Target, a TIGR04076 family protein from an Asgard group archaeon: MAKKYPVKITIVRKFSSEEVFGHEHYYPDGRKSTLCPHFDENEEIIIDHAYIDLPSDWPCSWAWMDLWKDLSVLSLGGDFSHTEPRITYTTCRDGTKPVVFKLERIEEEEE

Starting antibody Fv: VH: EVQLVESGGGVVQPGGSLRLSCAASGFTFSYYSMHWVRQAPGKGLEWVSVIGSGGSDTYYADSVKGRFSISRDDSKNSLYLQMNSLRTEDTALYYCAKNPSYTKGGITRFIPALGVWGQGTTVTVSS VL: QSVLTQPPSASGTPGQRVTISCSGSSSNIGNLIVNWYQQLPGTAPKLLIYSGDKRPSGVPDRFSGSKSGTSASLAISGLQSEDEADYYCAATGRGRTIVFGGGTKLTVL

Co-folded model of the target and the binder:
């Protein structure tokens, strides 16, 4: 059975719609678009197991889709060529108020 | 039960050095970001430094940057603060602290707050 | 030291409602997490409110937090003598740095 590692997800930065557009941005229904409501900056989340399945309390299913490939690579012991070992960065797909994630494999409690 | 116990405080002259330790128990230490916070006598709280899980993400308050170095040893469940070039303004009670977390639905979320604090260790810098 | 401004003191009598303010900017209060800490005399601080308005387990519901614009508030209803303490607001900045307010000494008369 392949060894699986926990992965830590850090919310590095949230960009507001005002930051992205340079002005206030509104949804078609008139509500103001501001910041992602699903994650807080500097929040950390650890996925200890099941890197394939969407965890039931994961805050945003769209972000899960965006992170899933990178989580799988790290969880199975892989590395990326453009970052330090055990680390990668990615974003969610919401271009109107994007969130930047740092993903890091945890190896220090090797079991 | 979660416990954080600081040690290594003492009296030193300006320009001196001390190394503080924080012994942790009752939780999976390697999963948590750990912080140092200080409080000068009769004054408010001042954040000093943080180290992320895995040890690679360190940040410092401007007042200590270049003089203090935070580190951790996950095999010993210990957090450290190396304080060099000490000044009288560094006189304070030094606390270590960890983030609160909760586990639900297959994930553990760590709140960006200081949920558990130790009792503190006193550092006095005087001639 | 701090870009978060709190009144240096506050007071009330038992049973009253007291509000402690925390004034900042859009770059700290408006966009970032604001937490509140209680420090009883001679003890370590304790997390009282996190993420603006949430209470950790064990904190009575007479403590409440709110955030609007560039200000945050801690309200204590049904004031009790054991609430006499120092209260700090804090914001988490980029790089997981933390900025504390100057603190508010609450006296229960």
């Amino acid at each position: 059975m392949a060894k699986k590692y926990p992965v830590k997800i850090t919310i590095v930065r949230k960009f507001s719609s005002e930051e992205v557009f340079g002005h206030e941005h509104y949804y078609p229904d008139g509500r103001k678009s501001t910041l992602c409501p699903h994650f807080d900056e500097n929040e950390e989340i650890i996925i200890d197991h099941a890197y394939i399945d969407l965890p039931s309390d994961w805050p945003c299913s769209w972000a899960w889709m965006d992170l899933w490939k990178d989580l799988s690579v790290l969880s199975l012991g892989g590395d990326f060529s453009h970052t330090e070992p055990r680390i990668t960065y990615t974003t969610c797909r919401d271009g109107t108020k994007p969130v930047v994630f740092k993903l890091e494999r945890i190896e220090e409690e090797e079991e | 039960e979660v416990q954080l116990v600081e040690s290594g405080g003492g009296v030193v002259q300006p320009g001196g050095s001390l190394r503080l330790s924080c012994a942790a128990s009752g939780f999976t230490f390697s999963y948590y970001s750990m912080h140092w916070v200080r409080q000068a006598p009769g004054k408010g709280l001042e954040w000093v430094s943080v180290i992320g899980s895995g040890g690679s993400d360190t940040y410092y308050a401007d007042s200590v940057k270049g003089r203090f170095s935070i580190s951790r040893d996950d095999s010993k469940n210990s957090l450290y603060l190396q304080m060099n070039s000490l000044r009288t303004e560094d006189t304070a009670l030094y606390y270590c602290a960890k983030n609160p977390s909760y586990t639900k639905g297959g994930i553990t979320r760590f709140i960006p707050a200081l949920g558990v604090w130790g009792q503190g260790t006193t550092v006095t810098v005087s001639s | 030291q701090s870009v978060l401004t709190q009144p240096p003191s506050a007071s009330g009598t038992p049973g009253q409602r007291v509000t402690i303010s925390c004034s900042g900017s859009s770059s700290n209060i408006g966009n970032l997490i604001v937490n509140w800490y209680q420090q009883l005399p001679g003890t370590a601080p304790k997390l009282l409110i996190y993420s603006g308005d949430k209470r950790p387990s064990g904190v009575p519901d007479r403590f409440s937090g709110s955030k609007s614009g560039t200000s945050a508030s801690l309200a204590i209803s049904g004031l009790q003598s054991e609430d006499e303490a120092d209260y700090y607001c804090a914001a988490t900045g980029r790089g997981r740095t933390i900025v504390f307010g100057g603190g508010t000494k609450l006296t229960v008369l």

Binder residues carry H: or L: for the heavy or light chain and are numbered sequentially along each chain. Target residues have no prefix. All structures and outcomes here were computed, and none has been tested experimentally.

The site combined an acidic patch (D40, E43, E44) with a hydrophobic stretch of strand (I45, I46, I47) and a nearby loop (P55 to W58). CDR-H3 formed backbone hydrogen bonds along the strand, while the light chain lay against D40, N42 and R13.

## Mutant 1

H:I111R/H:P112M changed neighboring residues in CDR-H3. H:I111 had no stable target contact, and H:P112 rested against N42. The pair was predicted to be helpful and became the baseline.

H:R111 formed salt bridges with D40 and E43, H:M112 stayed against N42, and L:S51 gained a hydrogen bond to D40. Placing a positive charge by the acidic patch probably helped, although removing the rigid proline may also have contributed.

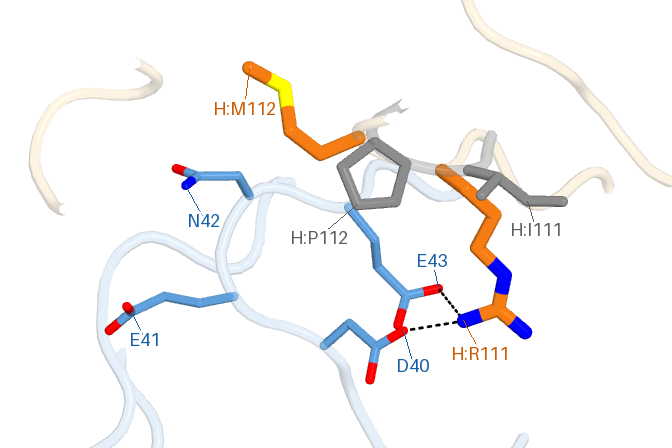
H:I111R/H:P112M, with old side chains in gray, new ones in orange and target residues D40 to E43 in blue. Only one of the repeated predictions is pictured each time, with dashes for its possible hydrogen bonds; the text follows the consensus of the predictions, so the two can differ.

## Mutant 2

H:G106K/L:S51D/L:T92L replaced a glycine that grazed P55, the serine bonded to D40 and a threonine that brushed N42. The combination was predicted to be harmful and was dropped.

H:K106 reached Y51 and L:L92 still only brushed N42. H:G105 lost backbone bonds to S56 and D57, and H:I107 lost I45. L:D51 made no lasting contact. Exchanging a hydrogen bond to D40 for a like charge was a plausible cost, though it was not tested alone.

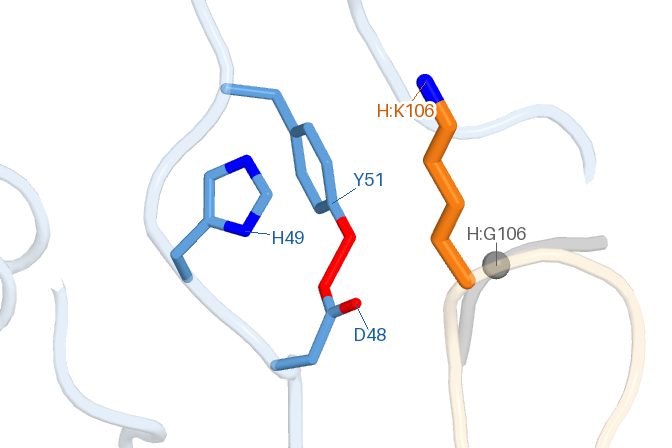
H:G106K with target residues D48, H49 and Y51.

## Mutant 3

Before H:G105L/L:S51G, the glycine hydrogen-bonded to the backbone of S56 and D57, and the serine to D40. These mutations were predicted to be harmful, so the baseline stood.

H:L105 only skimmed S56, and L:G51 had no stable partner. H:G106 gained a backbone bond to D48, but H:R109 lost its bond to H38 and H:R111 its salt bridge to D40. The looser hold on D40 may explain the result.

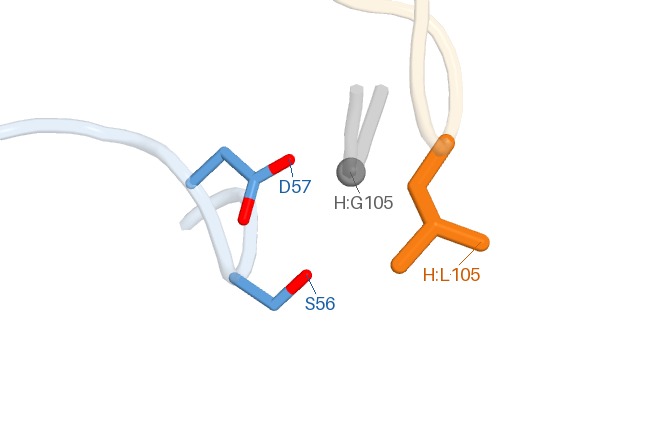
H:G105L with target residues S56 and D57.

## Mutant 4

H:K104S/H:R109N/H:F110L altered CDR-H3. H:K104 lay against D57. H:R109 paired with E43, bonded to the H38 backbone and touched I45 and P59. H:F110 covered E44 and I46 and bonded to the E44 backbone.

The mutant was predicted to be very harmful and was discarded. It could not be placed reliably on the target, so its contacts were unknown. Losing positive charges and an aromatic surface together probably removed too much support.

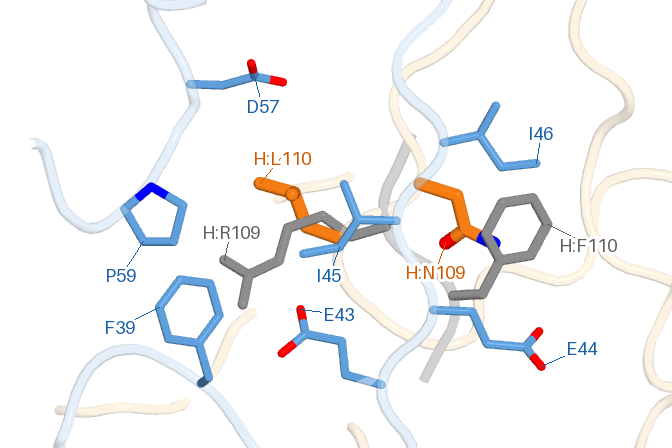
H:R109N/H:F110L with target residues including E43 to I46, D57 and P59.

## Mutant 5

L:N31Y changed a CDR-L1 asparagine that leaned on L35. Predicted to be helpful, it joined the baseline.

The tyrosine also contacted L35, and on the other chain H:Y31 gained a hydrogen bond to E108. An aromatic ring likely suited the target's leucine better than a small polar amide did.

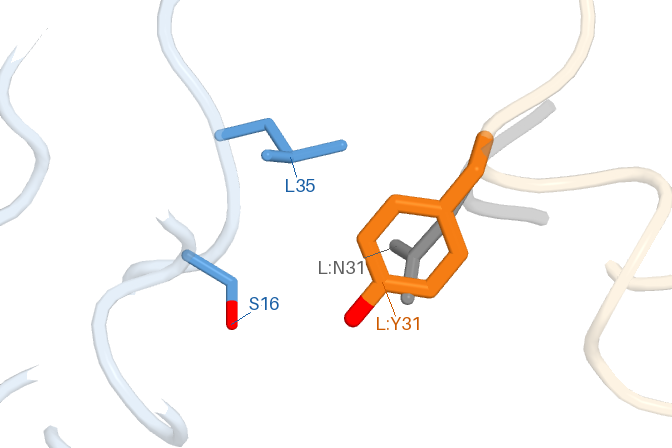
L:N31Y with target residues S16 and L35.

## Mutant 6

H:G106N added a side chain where CDR-H3 lightly met I47 and P55. It was predicted to be harmless but offered no advantage, and was not kept.

H:N106 made a backbone bond to D48, while H:G105 lost its backbone bonds to S56 and D57 and H:I107 lost I45. The gain and losses apparently balanced.

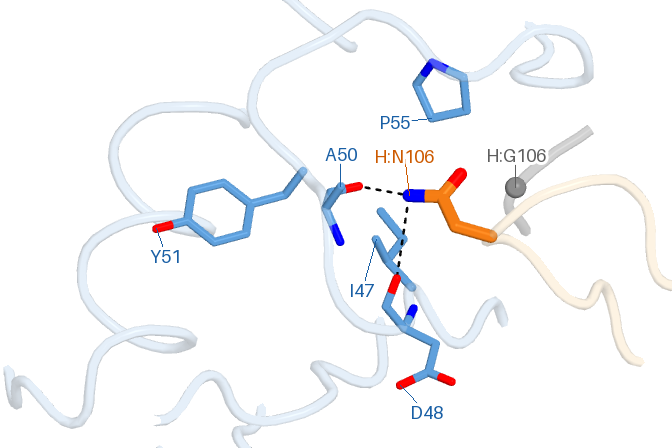
H:G106N with target residues including I47, D48 and P55.

## Mutant 7

H:S30R/H:G106N/H:I107M combined that asparagine with two other mutations. H:S30 in CDR-H1 had no stable contact, whereas H:I107 nestled among I45, I47, P55, D57 and W58. This set was predicted to be helpful and was carried forward.

H:R30 grazed E108, H:N106 bonded to the backbones of D48 and D53, and H:M107 kept the isoleucine's partners. H:G105 again lost its backbone bonds, but D57 gained a hydrogen bond from H:Y102 and a salt bridge from H:K104. Since H:G106N alone was neutral, the benefit seemed to require at least one companion. Flexible methionine may have let the loop settle better.

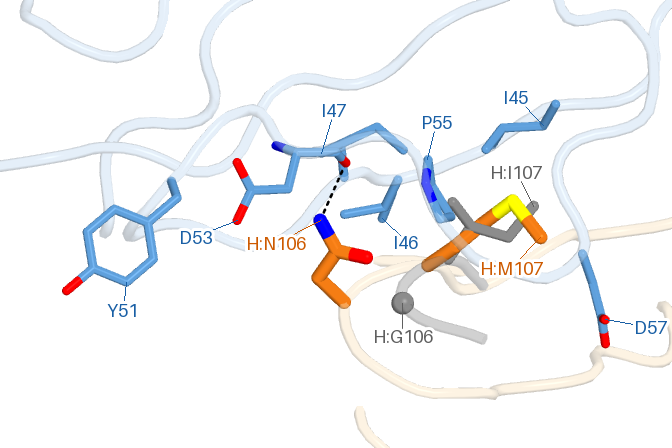
H:G106N/H:I107M with target residues including I45, I47, D53, P55 and D57.

## Mutant 8

H:R111H replaced the arginine bridging D40 and E43. The mutation was predicted to be harmful, and arginine stayed.

Histidine made only marginal contact with E43, and H:R109 lost P59. A salt bridge from H:D57 to K102 and closer contact between L:T92 and N42 did not compensate. Shorter and mostly uncharged, histidine probably lacked the reach and charge this patch favored.

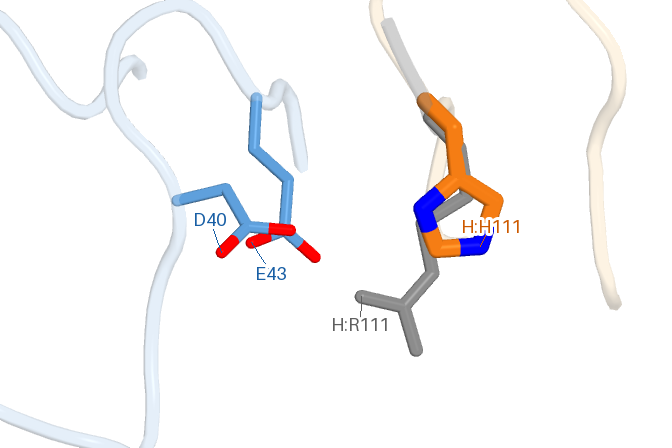
H:R111H with target residues D40 and E43.

## Mutant 9

H:R111Y/L:R96Y exchanged the same arginine and another in CDR-L3, which touched N42 and paired with E44. The mutant was predicted to be harmful and was set aside.

Both positions lost their salt bridges, leaving H:Y111 brushing E43 and L:Y96 against N42. CDR-H3 also lost contacts with D53, D57 and P59. Reduced charge complementarity was the likely cause, but the share due to L:R96Y was unclear.

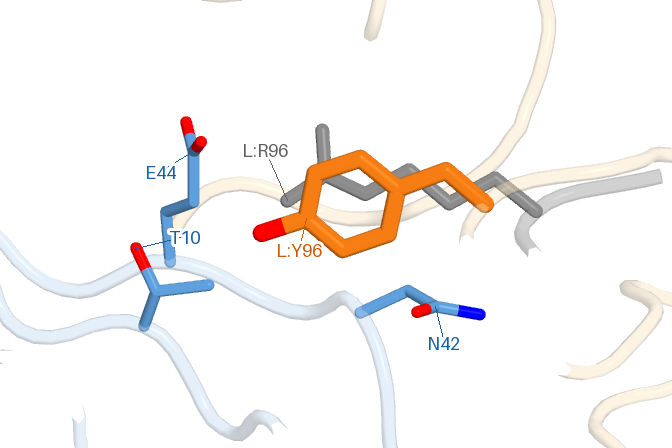
L:R96Y with target residues T10, N42 and E44.

## Mutant 10

H:Y31S/H:R111M/L:R94G spanned three loops. H:Y31 lay on I46 and I106, and H:R111 bridged D40 and E43. L:R94, though pressed against the like-charged R13, paired with E19 and E41 and bonded to the K14 backbone. Predicted to be strongly harmful, the set was rejected.

None of the replacements held a stable contact, and L:S51 lost its bond to D40. The damage probably reflected combined losses of nonpolar surface and charge pairing.

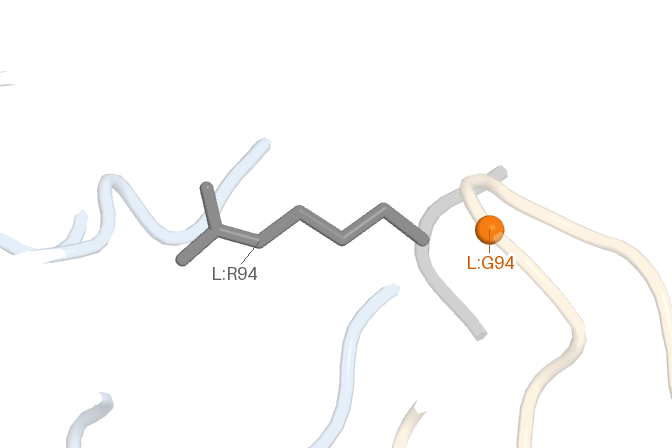
L:R94G, with the old binder overlaid on the new pose and no target residue near enough to draw.

## Mutant 11

H:S33T added a methyl group to a CDR-H1 serine at the fringe of E44. It was predicted to be harmless, with no real gain, and the baseline was unchanged.

Threonine touched E44 just as lightly, while L:R96 gained a bond to the N42 backbone. Either small hydroxyl side chain seemed acceptable here.

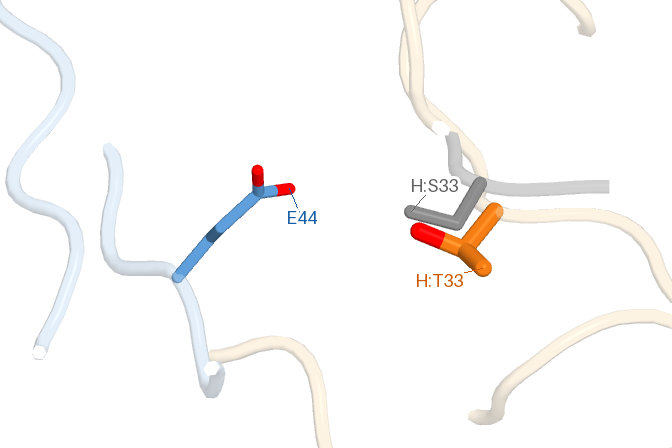
H:S33T with target residue E44.

## Mutant 12

H:Y32N/H:P100Y changed residues in CDR-H1 and CDR-H3 that had no persistent target contact. The pair was predicted to be helpful and entered the baseline.

Neither new residue engaged the target. H:M112 gained contact with E43, and H:Y102 lost its bond to D57. These contacts did not clearly explain the benefit, which may have come from loop shape.

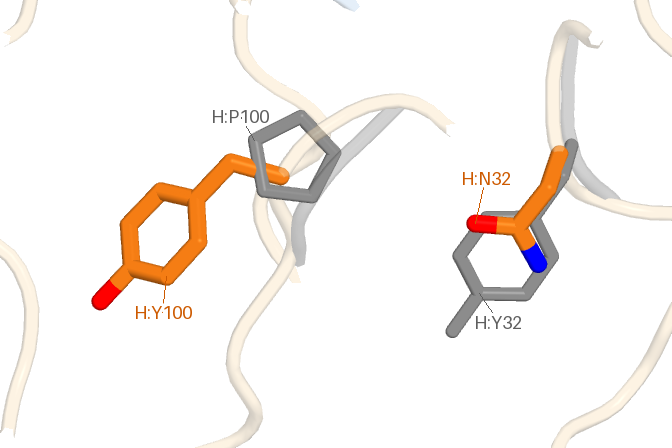
H:Y32N/H:P100Y, with no target residue near enough to draw.

## Mutant 13

H:R30Y/H:T108F put rings in place of an arginine that grazed E108 and a threonine whose backbone bonded to I46. This was predicted to be very harmful, and neither mutation was kept.

H:Y30 met I106, and H:F108 touched D48 while retaining the backbone bond. Other contacts appeared at E43 and N42, but H:M112 lost both residues. Added bulk may have shifted CDR-H3, although the contacts hardly accounted for so large a setback.

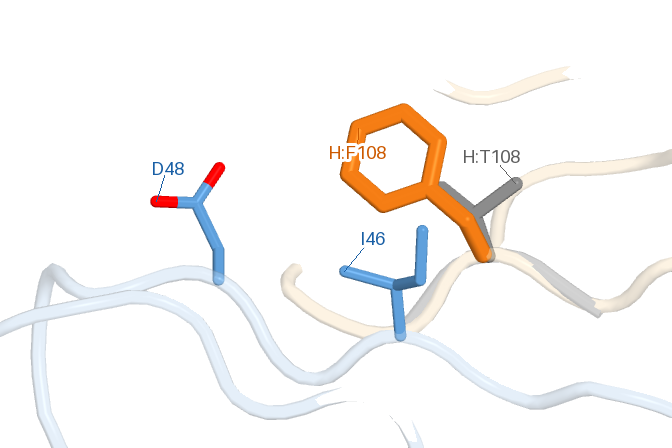
H:T108F with target residues I46 and D48.

## Mutant 14

H:S53K/H:M107I/L:R94Q changed a CDR-H2 serine skimming K8 and E44, the methionine in the hydrophobic patch, and the arginine paired with E19 and E41. The mutant was predicted to be harmful and was not adopted.

H:K53 sat near the like-charged K8, H:I107 lacked the contacts with I45 and W58, and L:Q94 merely brushed E41. Repulsion, poorer packing and lost salt bridges could each have contributed.

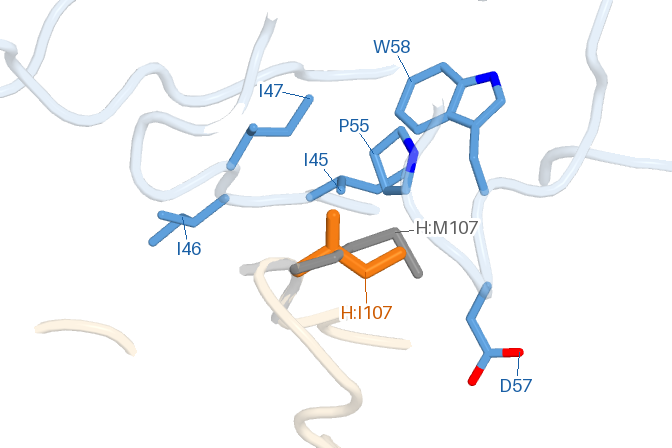
H:M107I with target residues including I45, I47, P55 and W58.

## Mutant 15

H:Y31D/H:K104Y replaced the tyrosine on I46 and I106 and the lysine paired with D57. Together they were predicted to be harmless but no improvement, so the baseline remained.

H:D31 kept only I46, and H:Y104 lay against D57 without a salt bridge. The lost contacts were apparently dispensable in this combination.

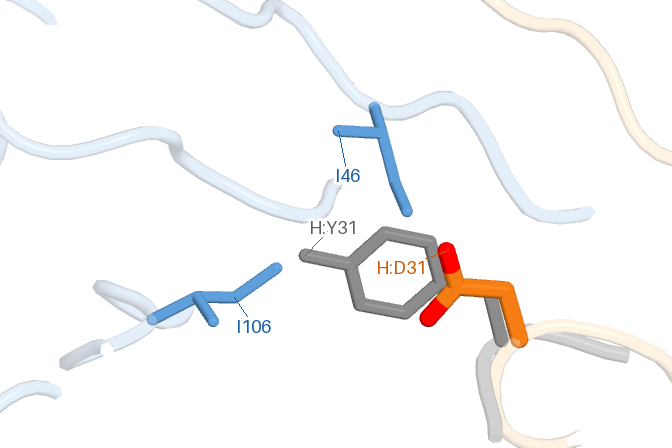
H:Y31D with target residues I46 and I106.

## The final design

The best design was mutant 12, predicted to be far better than the start. It carried H:S30R/H:Y32N/H:P100Y/H:G106N/H:I107M/H:I111R/H:P112M and L:N31Y.

Final sequence: VH: EVQLVESGGGVVQPGGSLRLSCAASGFTFRYNSMHWVRQAPGKGLEWVSVIGSGGSDTYYADSVKGRFSISRDDSKNSLYLQMNSLRTEDTALYYCAKNYSYTKGNMTRFRMALGVWGQGTTVTVSS VL: QSVLTQPPSASGTPGQRVTISCSGSSSNIGYLIVNWYQQLPGTAPKLLIYSGDKRPSGVPDRFSGSKSGTSASLAISGLQSEDEADYYCAATGRGRTIVFGGGTKLTVL

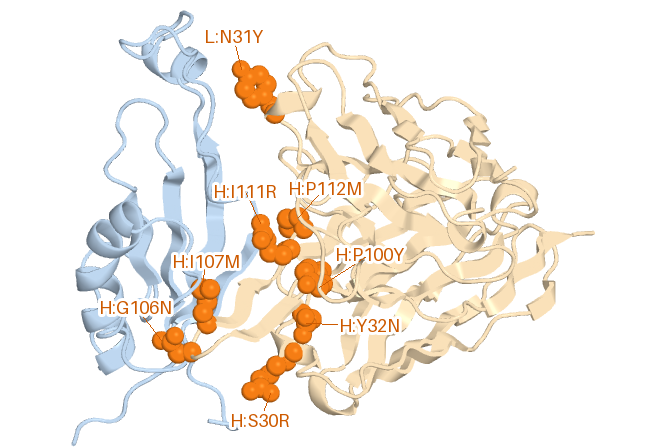
The final complex, with the target in pale blue, the binder in pale orange and side chains that differ from the start as orange spheres.

The predictions favored a CDR-H3 that followed the target's backbone through H:N106, H:T108 and H:F110, with nonpolar side chains at H:M107 and H:F110 covering I45 to I47. Around this core they favored long, positive side chains: H:R109 at E43, H:R111 at D40 and E43, and L:R94 at E19 and E41. An aromatic L:Y31 suited L35, and the hydroxyl of L:S51 appeared to suit D40. Only the preferences for H:R111 and L:Y31 were isolated by single mutations.

The predictions argued most consistently against removing those arginines. On the weaker evidence of combined mutations, they also disfavored bulky replacements for H:G105 or H:T108, an acid near D40 and a base near K8.